# Mutating a nanobody against a Catellatospora anti-sigma factor antagonist

The site on this Catellatospora anti-sigma factor antagonist posed a mixed chemical problem. Its helices and loops presented leucine, valine and methionine among polar groups, so a binder had to cover greasy surface without stranding hydrogen-bond partners.

Target sequence: MAVASVDVHGDDPREAVVAVSGEIDLAVREDLLNTLHHAIHATAATAVVVDLSRVTFMDSTGLHVLLTSHKSALGSGVGFSVVGATGLVHRLLAVTGMLGLLTGETDTGEHADADLSPTADRPSTAARRRSDPPAGDV

Starting nanobody (VHH): EVQLVESGGGLVQAGGSLRLSCAASGFTVGDYPMGWYRQAPGKQRVVVASILSDDFPLYPDSVKGRFTISRDNAKNTVYLQMNSLKPEDTAVYYCAKIDLRTYEPDHWGQGTQVTVSS

The predicted pose of the binder on its target:
């Protein structure tokens, strides 16, 4: 099982980029928290960007770390955003309602929900039941 | 065997409050992320609150400060306290269990109607 590798780099001194790779779980919690804390508080950066494009798995521990750091950045007037989430990581952000907050992308209320579940032709669980309406009324 | 039963919906005036309950059976609510979702007529179902297995609550900006999700593991129940309700909160509200392997809702309740009049 791979562990997350955390690097800090950036071309813009006002933007700190924290690139994460591998799996984000309890084993990397402290290192990731400390890295994000440093980027937020101990640099000249006015924005921190967390690049998750090489992250293959994230559980609730990872989400908790990102949200704790987002709150810390907000309290310090530092921008905080997440980029590059794909696959299971993106699904976790979408299903929990954190995609807009963390990625900085906001839609009108209708588009914010487009990422909650797959929008392909696959019907919802309720729609696959021929005897029940898809809204799950009864 | 997995069941989710929502209750507590109803008609309320703008500015009012409601508390929704989601009674679960067939699994332990503390072992999974859980969420409250809503669907207005003609709209897609959207998340309005979720709670991680460590009781960490999550809210999109549209409801932050107005809605509170909580969990009572002894009663195997998830709650949604909705305050400062607005007409745009009118929807059917659904409780869902989130699967740990796919991070998709894999079981839904039947829904409870919330109607907020101006």
């Amino acid at each position: 099982m791979a562990v997350a590798s955390v690097d800090v780099h950036g071309d813009d001194p006002r933007e700190a980029v924290v690139a994460v790779s591998g799996e984000i779980d309890l084993a990397v919690r402290e290192d990731l928290l400390n890295t994000l804390h440093h980027a937020i508080h101990a640099t000249a950066a006015t924005a921190v960007v967390v690049d998750l494009s090489r992250v293959t798995f994230m559980d609730s521990t990872g989400l908790h770390v990102l949200l704790t750091s987002h709150k810390s950045a907000l309290g310090s007037g530092v921008g905080f955003s997440v980029v590059g989430a794909t696959g299971l990581v993106h699904r976790l952000l979408a299903v929990t309602g954190m995609l807009g907050l963390l990625t900085g992308e906001t839609d009108t209320g209708e588009h914010a929900d487009a990422d909650l579940s797959p929008t392909a032709d696959r019907p919802s669980t309720a729609a696959r039941r021929r005897s029940d309406p898809p809204a799950g009324d009864v | 065997e997995v069941q989710l039963v929502e209750s507590g919906g109803g008609l309320v005036q703008a500015g009012g409050s409601l508390r929704l309950s989601c009674a679960a059976s067939g699994f332990t609510v503390g072992d999974y992320p859980m969420g409250w979702y809503r669907q207005a007529p003609g709209k897609q179902r959207v998340v309005v609150a979720s709670i991680l297995s460590d009781d960490f609550p999550l809210y999109p900006d549209s409801v932050k400060g107005r809605f509170t999700i909580s969990r009572d593991n002894a009663k195997n129940t998830v709650y949604l306290q909705m305050n400062s309700l607005k007409p745009e909160d009118t929807a059917v509200y659904y409780c869902a269990k989130i699967d740990l392997r796919t991070y998709e809702p894999d079981h839904w309740g039947q829904g409870t109607q919330v109607t907020v009049s101006s």

Every structure and effect described here was computed by a predictive model, and none was measured. Numbering is sequential along each chain and follows no antibody scheme. Mutations are always in the binder, and "the template" means the best design so far.

## Round 1: T102I+D106Y

With T102I+D106Y in place, the binder was predicted to bind worse than the starting template. In CDR3, T102 had made a backbone hydrogen bond to target R91, whereas I102 lay against target L88 in a shifted pose. Position 106 had no stable contact either way. The lost bond may have mattered, but neither mutation was tested alone.

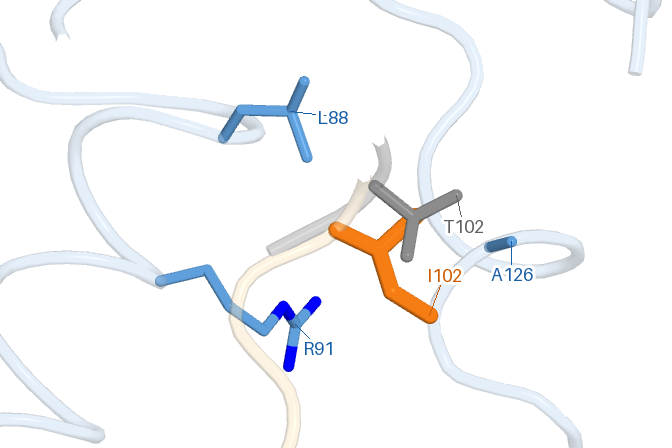
T102I near target L88 and R91, with the old side chain gray, the new one orange and target residues blue. Here and below, any dashes link polar atoms that lie close in one sampled model; the text follows the consensus of the predictions, so the two can differ.

## Round 2: R101S+Y103F

Introducing R101S+Y103F gave looser predicted binding. CDR3 position 101 only grazed target L88 before and after. F103 kept tyrosine's packing against target L88, R91 and L92 but, lacking the hydroxyl, lost the hydrogen bond to the target M58 backbone. The pose also moved, taking binder L52 off target L63, so several changes could have contributed.

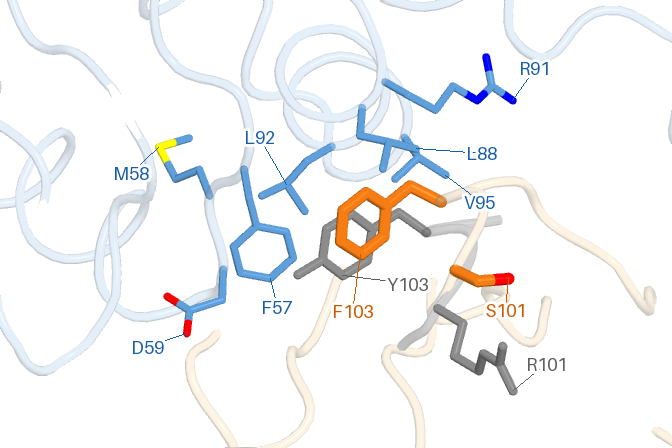
R101S+Y103F beside target M58, L88, R91 and L92.

## Round 3: L52Y

The L52Y variant was expected to bind far less avidly than the template. L52 in CDR2 had rested on target S60 and L63, and the variant could not be placed reliably. A large, rigid phenol probably fitted that space poorly.

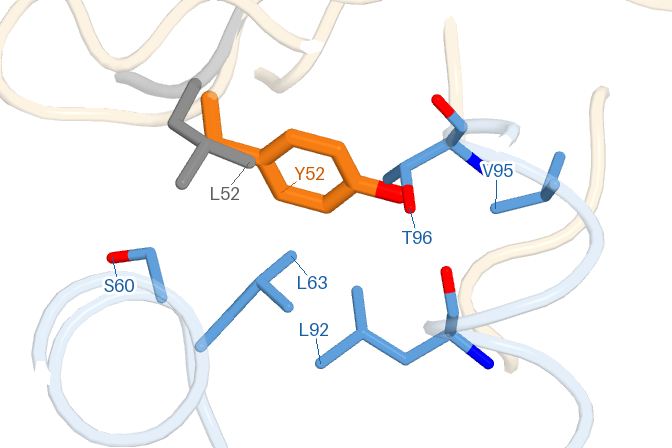
L52Y overlaid on the template pose, near target S60 and L63.

## Round 4: L58D+T102K

With L58D+T102K, modelled binding was much worse. L58 in CDR2 had nestled against target L67, T96 and M98, while T102 had bonded to target R91. No convincing pose remained. Burying a carboxylate among mostly nonpolar groups is costly, which made D58 a plausible culprit, though K102 could have shared the blame.

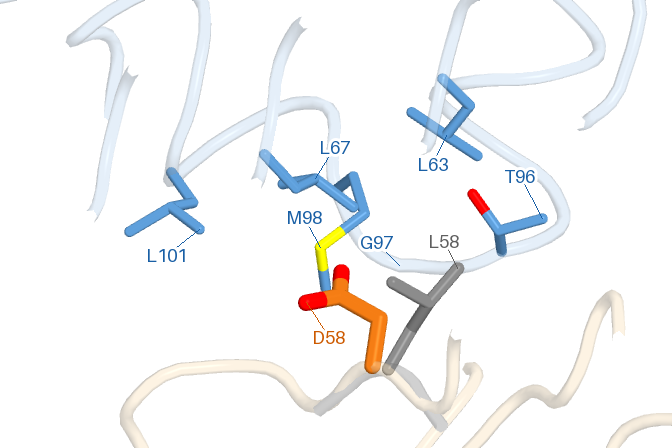
L58D overlaid on the template pose, near target L67, T96 and M98.

## Round 5: I98Y

Introducing I98Y loosened predicted binding sharply. I98 in CDR3 had met target V95, a pairing of branched hydrocarbon side chains. The variant's placement was uncertain, but tyrosine may have been too bulky there.

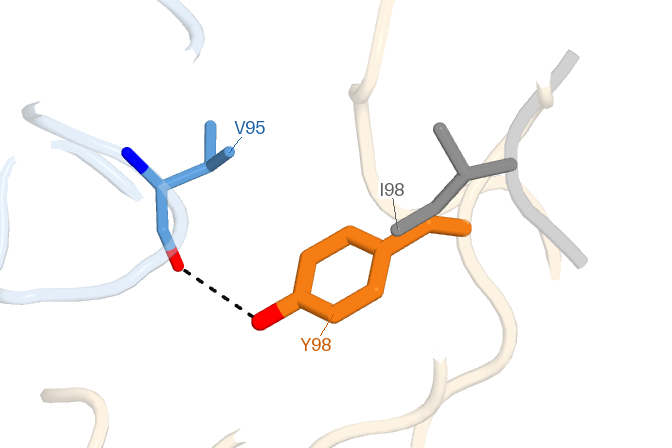
I98Y beside target V95.

## Round 6: L58M+Y103L

The L58M+Y103L variant was predicted to bind much less avidly than the template. It altered both the CDR2 contact with target L67, T96 and M98 and the CDR3 contact with target M58, L88, R91 and L92, leaving no dependable pose. Both replacements were hydrophobic, so greasiness alone apparently did not suffice.

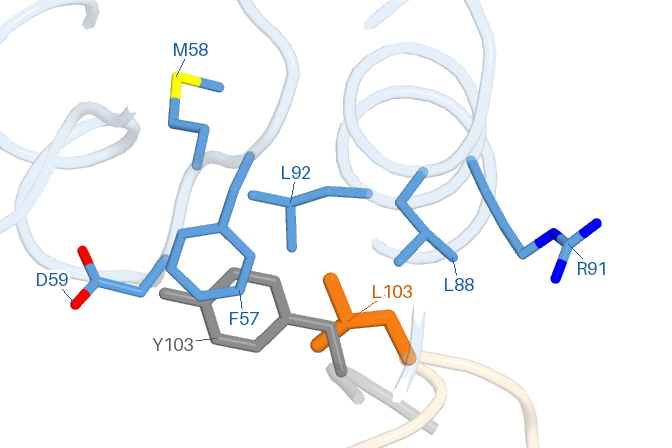
Y103L near target M58, L88, R91 and L92.

## Round 7: Y103I

With Y103I alone, the binder was expected to bind worse. Isoleucine still touched target L88, R91 and L92, but the pose shifted and the bond to the target M58 backbone disappeared. In this background, tyrosine's ring and hydroxyl seemed to offer something beyond aliphatic packing.

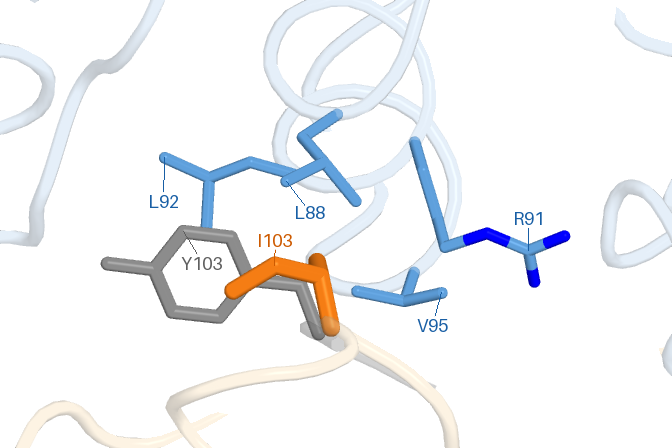
Y103I near target L88, R91 and L92, with the old binder overlaid on the new pose.

## Round 8: S50N

Introducing S50N weakened computed binding. S50 in CDR2 had both touched target T96 and hydrogen-bonded to its backbone, and asparagine kept only the packing. As the pose moved, binder L52 left target S60 and L63, and binder Y103 left target L88. The longer amide probably could not reproduce serine's close bonding geometry.

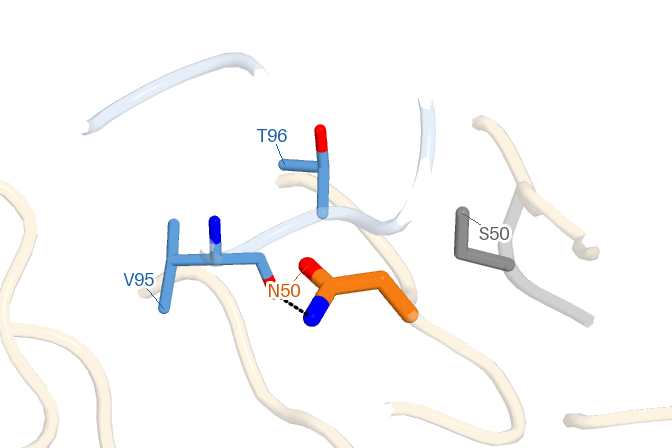
S50N beside target V95 and T96.

## Round 9: S53Q+Y103V

The S53Q+Y103V variant was predicted to bind about as well as the template, which was retained. CDR2 position 53 only brushed target S60 in either form. V103 kept the packing on target L88, R91 and L92 without the bond to target M58, and a shifted pose brought binder R45 against target P118. That contact may have compensated, so tyrosine's bond was apparently not indispensable.

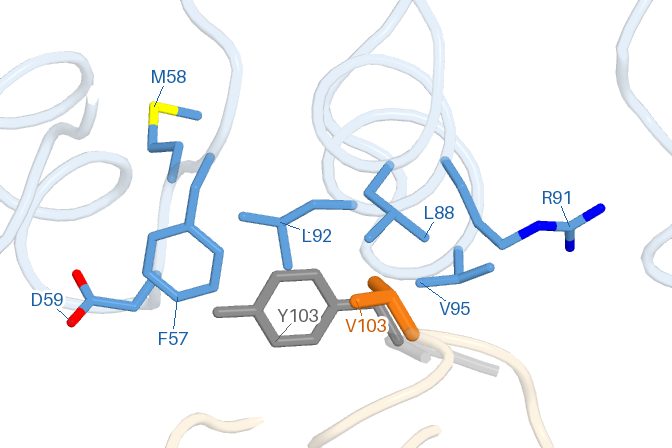
Y103V near target M58, L88, R91 and L92.

## Round 10: F56L+Y59I

With F56L+Y59I in CDR2, predicted binding improved, and this became the template. F56 had contacted target H64 and L67, while L56 kept only H64. Position 59 still just skimmed target M98. The pose adjusted so that binder P60 met target G97. Trimming the aromatics perhaps let the binder seat better, though neither mutation could be credited separately.

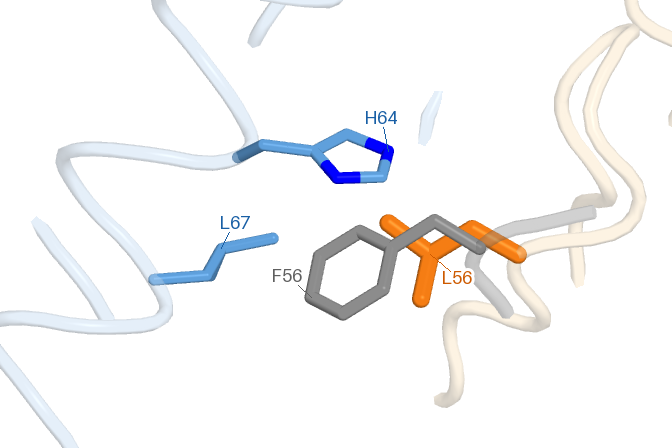
F56L beside target H64 and L67.

## Round 11: I59F+I98W

Introducing I59F+I98W made modelled binding far looser. I59 had hardly engaged target M98, whereas I98 had sat against target V95, and no reliable pose emerged. As with I98Y, excess bulk at 98 was a reasonable suspect, although F59 was not ruled out.

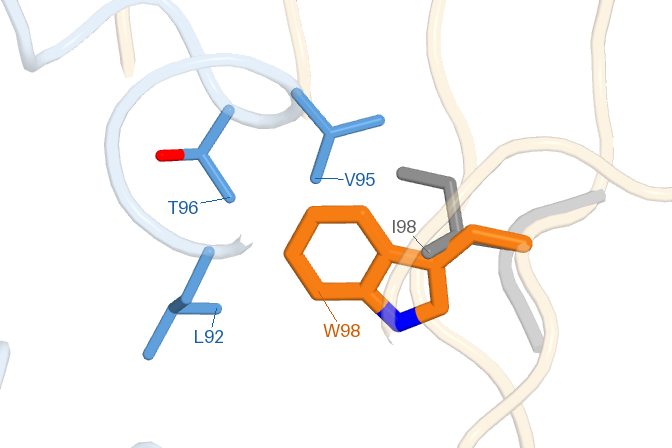
I98W overlaid on the template pose, near target L92, V95 and T96.

## Round 12: L56T+L58P

The L56T+L58P variant was expected to bind far less avidly than the template. L56 had covered target H64, and L58 target T96 and M98; the variant had no trustworthy placement. Both mutations shortened nonpolar side chains, and proline may also have distorted the CDR2 backbone.

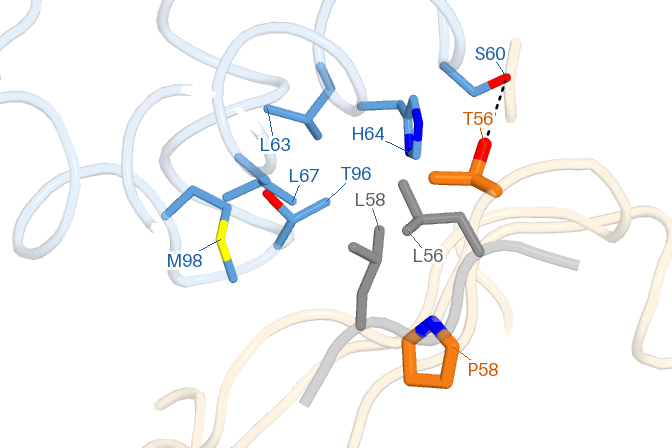
L56T+L58P near target H64, L67, T96 and M98.

## Round 13: S50G

With S50G in place, the binder was predicted to bind much worse. Glycine removed the side chain at the hydrogen-bonded contact with target T96, and the pose became uncertain. Together with S50N, this suggested a need for a small, precisely placed hydroxyl.

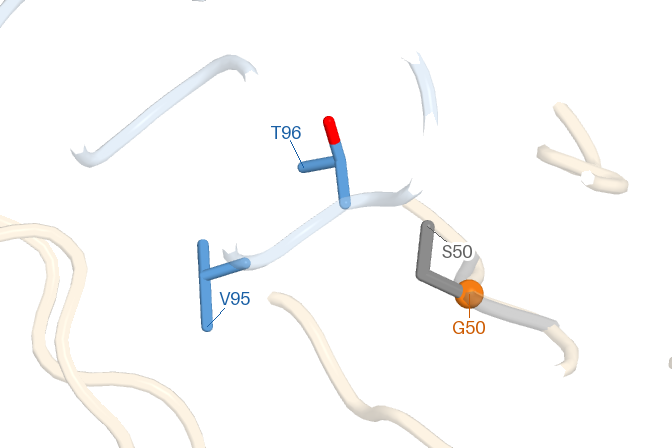
S50G overlaid on the template pose, near target V95 and T96.

## Round 14: L52N+L56S

Introducing L52N+L56S greatly weakened predicted binding. L52 had lain against target S60 and L63, and L56 against target H64. The polar replacements yielded no credible pose, probably because CDR2 lost nonpolar surface that had covered this helix.

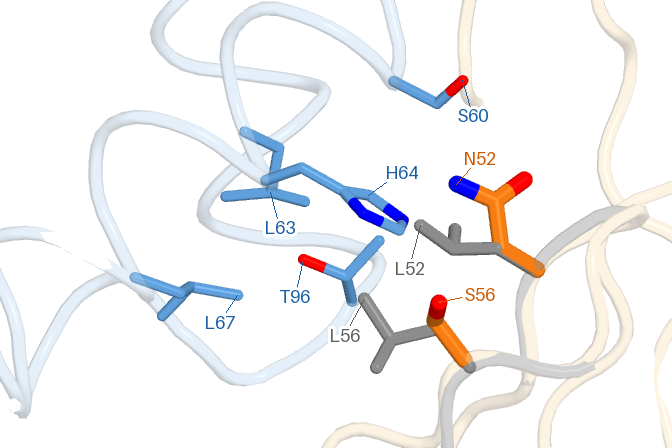
L52N+L56S overlaid on the template pose, near target S60, L63 and H64.

## Round 15: I98E

The I98E variant was computed to bind much less avidly than the template. Target V95, isoleucine's partner, offered nothing to balance a negative charge, and the variant could not be positioned with confidence. Taken with the aromatic substitutions, this pointed to a preference for a compact hydrophobe.

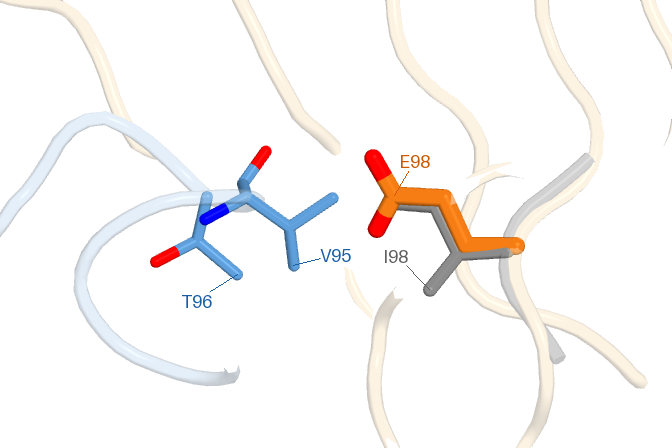
I98E overlaid on the template pose, near target V95 and T96.

## Round 16: P33F

With P33F, the binder was expected to bind better, and the mutation was carried forward. P33 in CDR1 had made no consistent contact, while F33 reached target S60 and L92 in an adjusted pose. The ring plausibly filled unused space between the patches covered by CDR2 and CDR3.

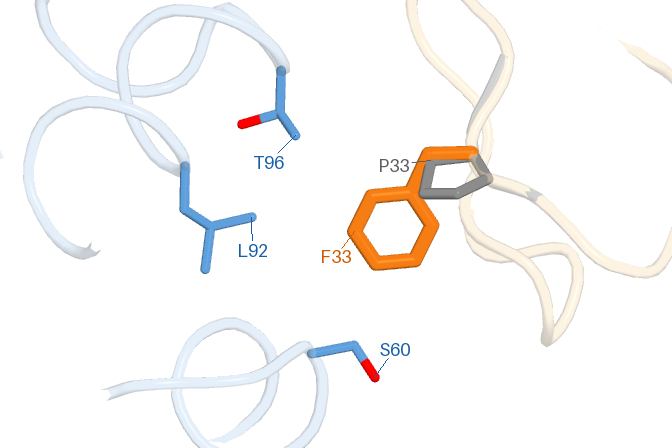
P33F near target S60, L92 and T96, with the old binder overlaid on the new pose.

## Round 17: D55G+H107E

Introducing D55G+H107E tightened predicted binding, and both mutations joined the template. The pose shifted, but neither position 55 in CDR2 nor 107 in CDR3 held a stable target contact before or after. The contacts did not explain this gain.

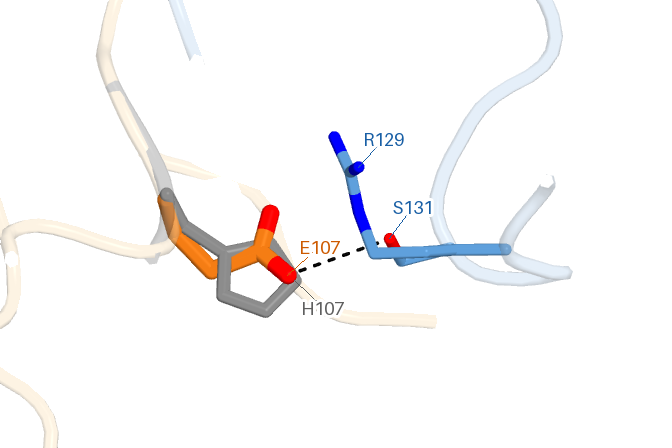
H107E with target R129 and S131, with the old binder overlaid on the new pose.

## Round 18: D54E+E107H

The D54E+E107H variant was predicted to bind about as well as the template and was not adopted. In CDR2, D54 had hydrogen-bonded to target H64, and the longer E54 bonded to target S60 instead as the pose moved, perhaps an even trade. Position 107 still had no lasting contact.

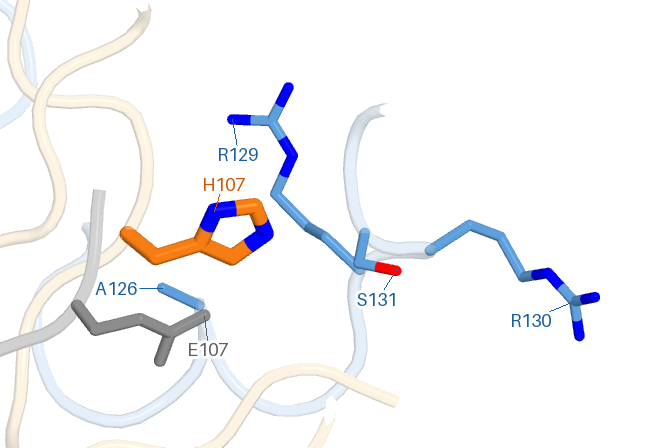
E107H with target A126, R129, R130 and S131.

## The resulting design

The best design came from round 17 and carried P33F+D55G+F56L+Y59I+H107E. It was predicted to bind far better than the start, with a confidently modelled interface.

Final sequence: EVQLVESGGGLVQAGGSLRLSCAASGFTVGDYFMGWYRQAPGKQRVVVASILSDGLPLIPDSVKGRFTISRDNAKNTVYLQMNSLKPEDTAVYYCAKIDLRTYEPDEWGQGTQVTVSS

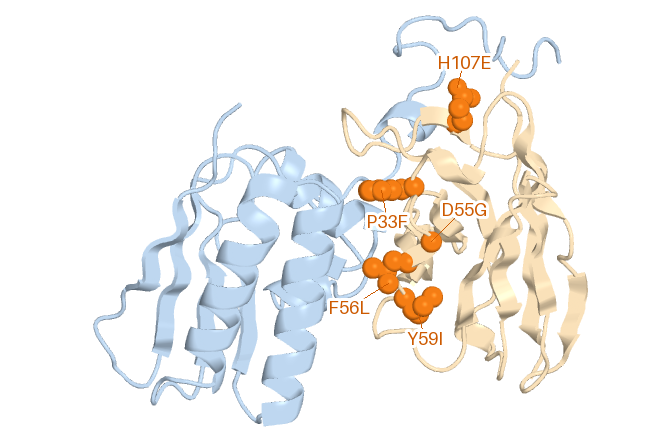
The whole final complex, with the target pale blue, the binder pale orange and side chains that differ from the start as orange spheres.

## What this target wants

The predictions favored well-fitted hydrophobic packing supported by hydrogen bonds to the target backbone. On the binder, that meant a small hydroxyl at 50 for target T96, leucine at 52 for target L63, and a compact hydrophobe at 98 for target V95. Leucine at 58 also appeared to suit target L67, T96 and M98, though it was only ever changed alongside another position.

Aromatics were favored at 33, against target S60 and L92, and at 103, where tyrosine combined packing with a bond to target M58. Valine at 103 was tolerated alongside S53Q. The final model also had binder D54 and L56 on target H64, binder Y37 bonded to the target V95 backbone, and a salt bridge from binder E104 to target R91, although Y37 and E104 were never varied.

The predictions disfavored large aromatics at 52 and 98, negative charge at 98, and either asparagine or glycine at 50. Paired mutations that put polar residues or proline in place of the CDR2 leucines also fared badly.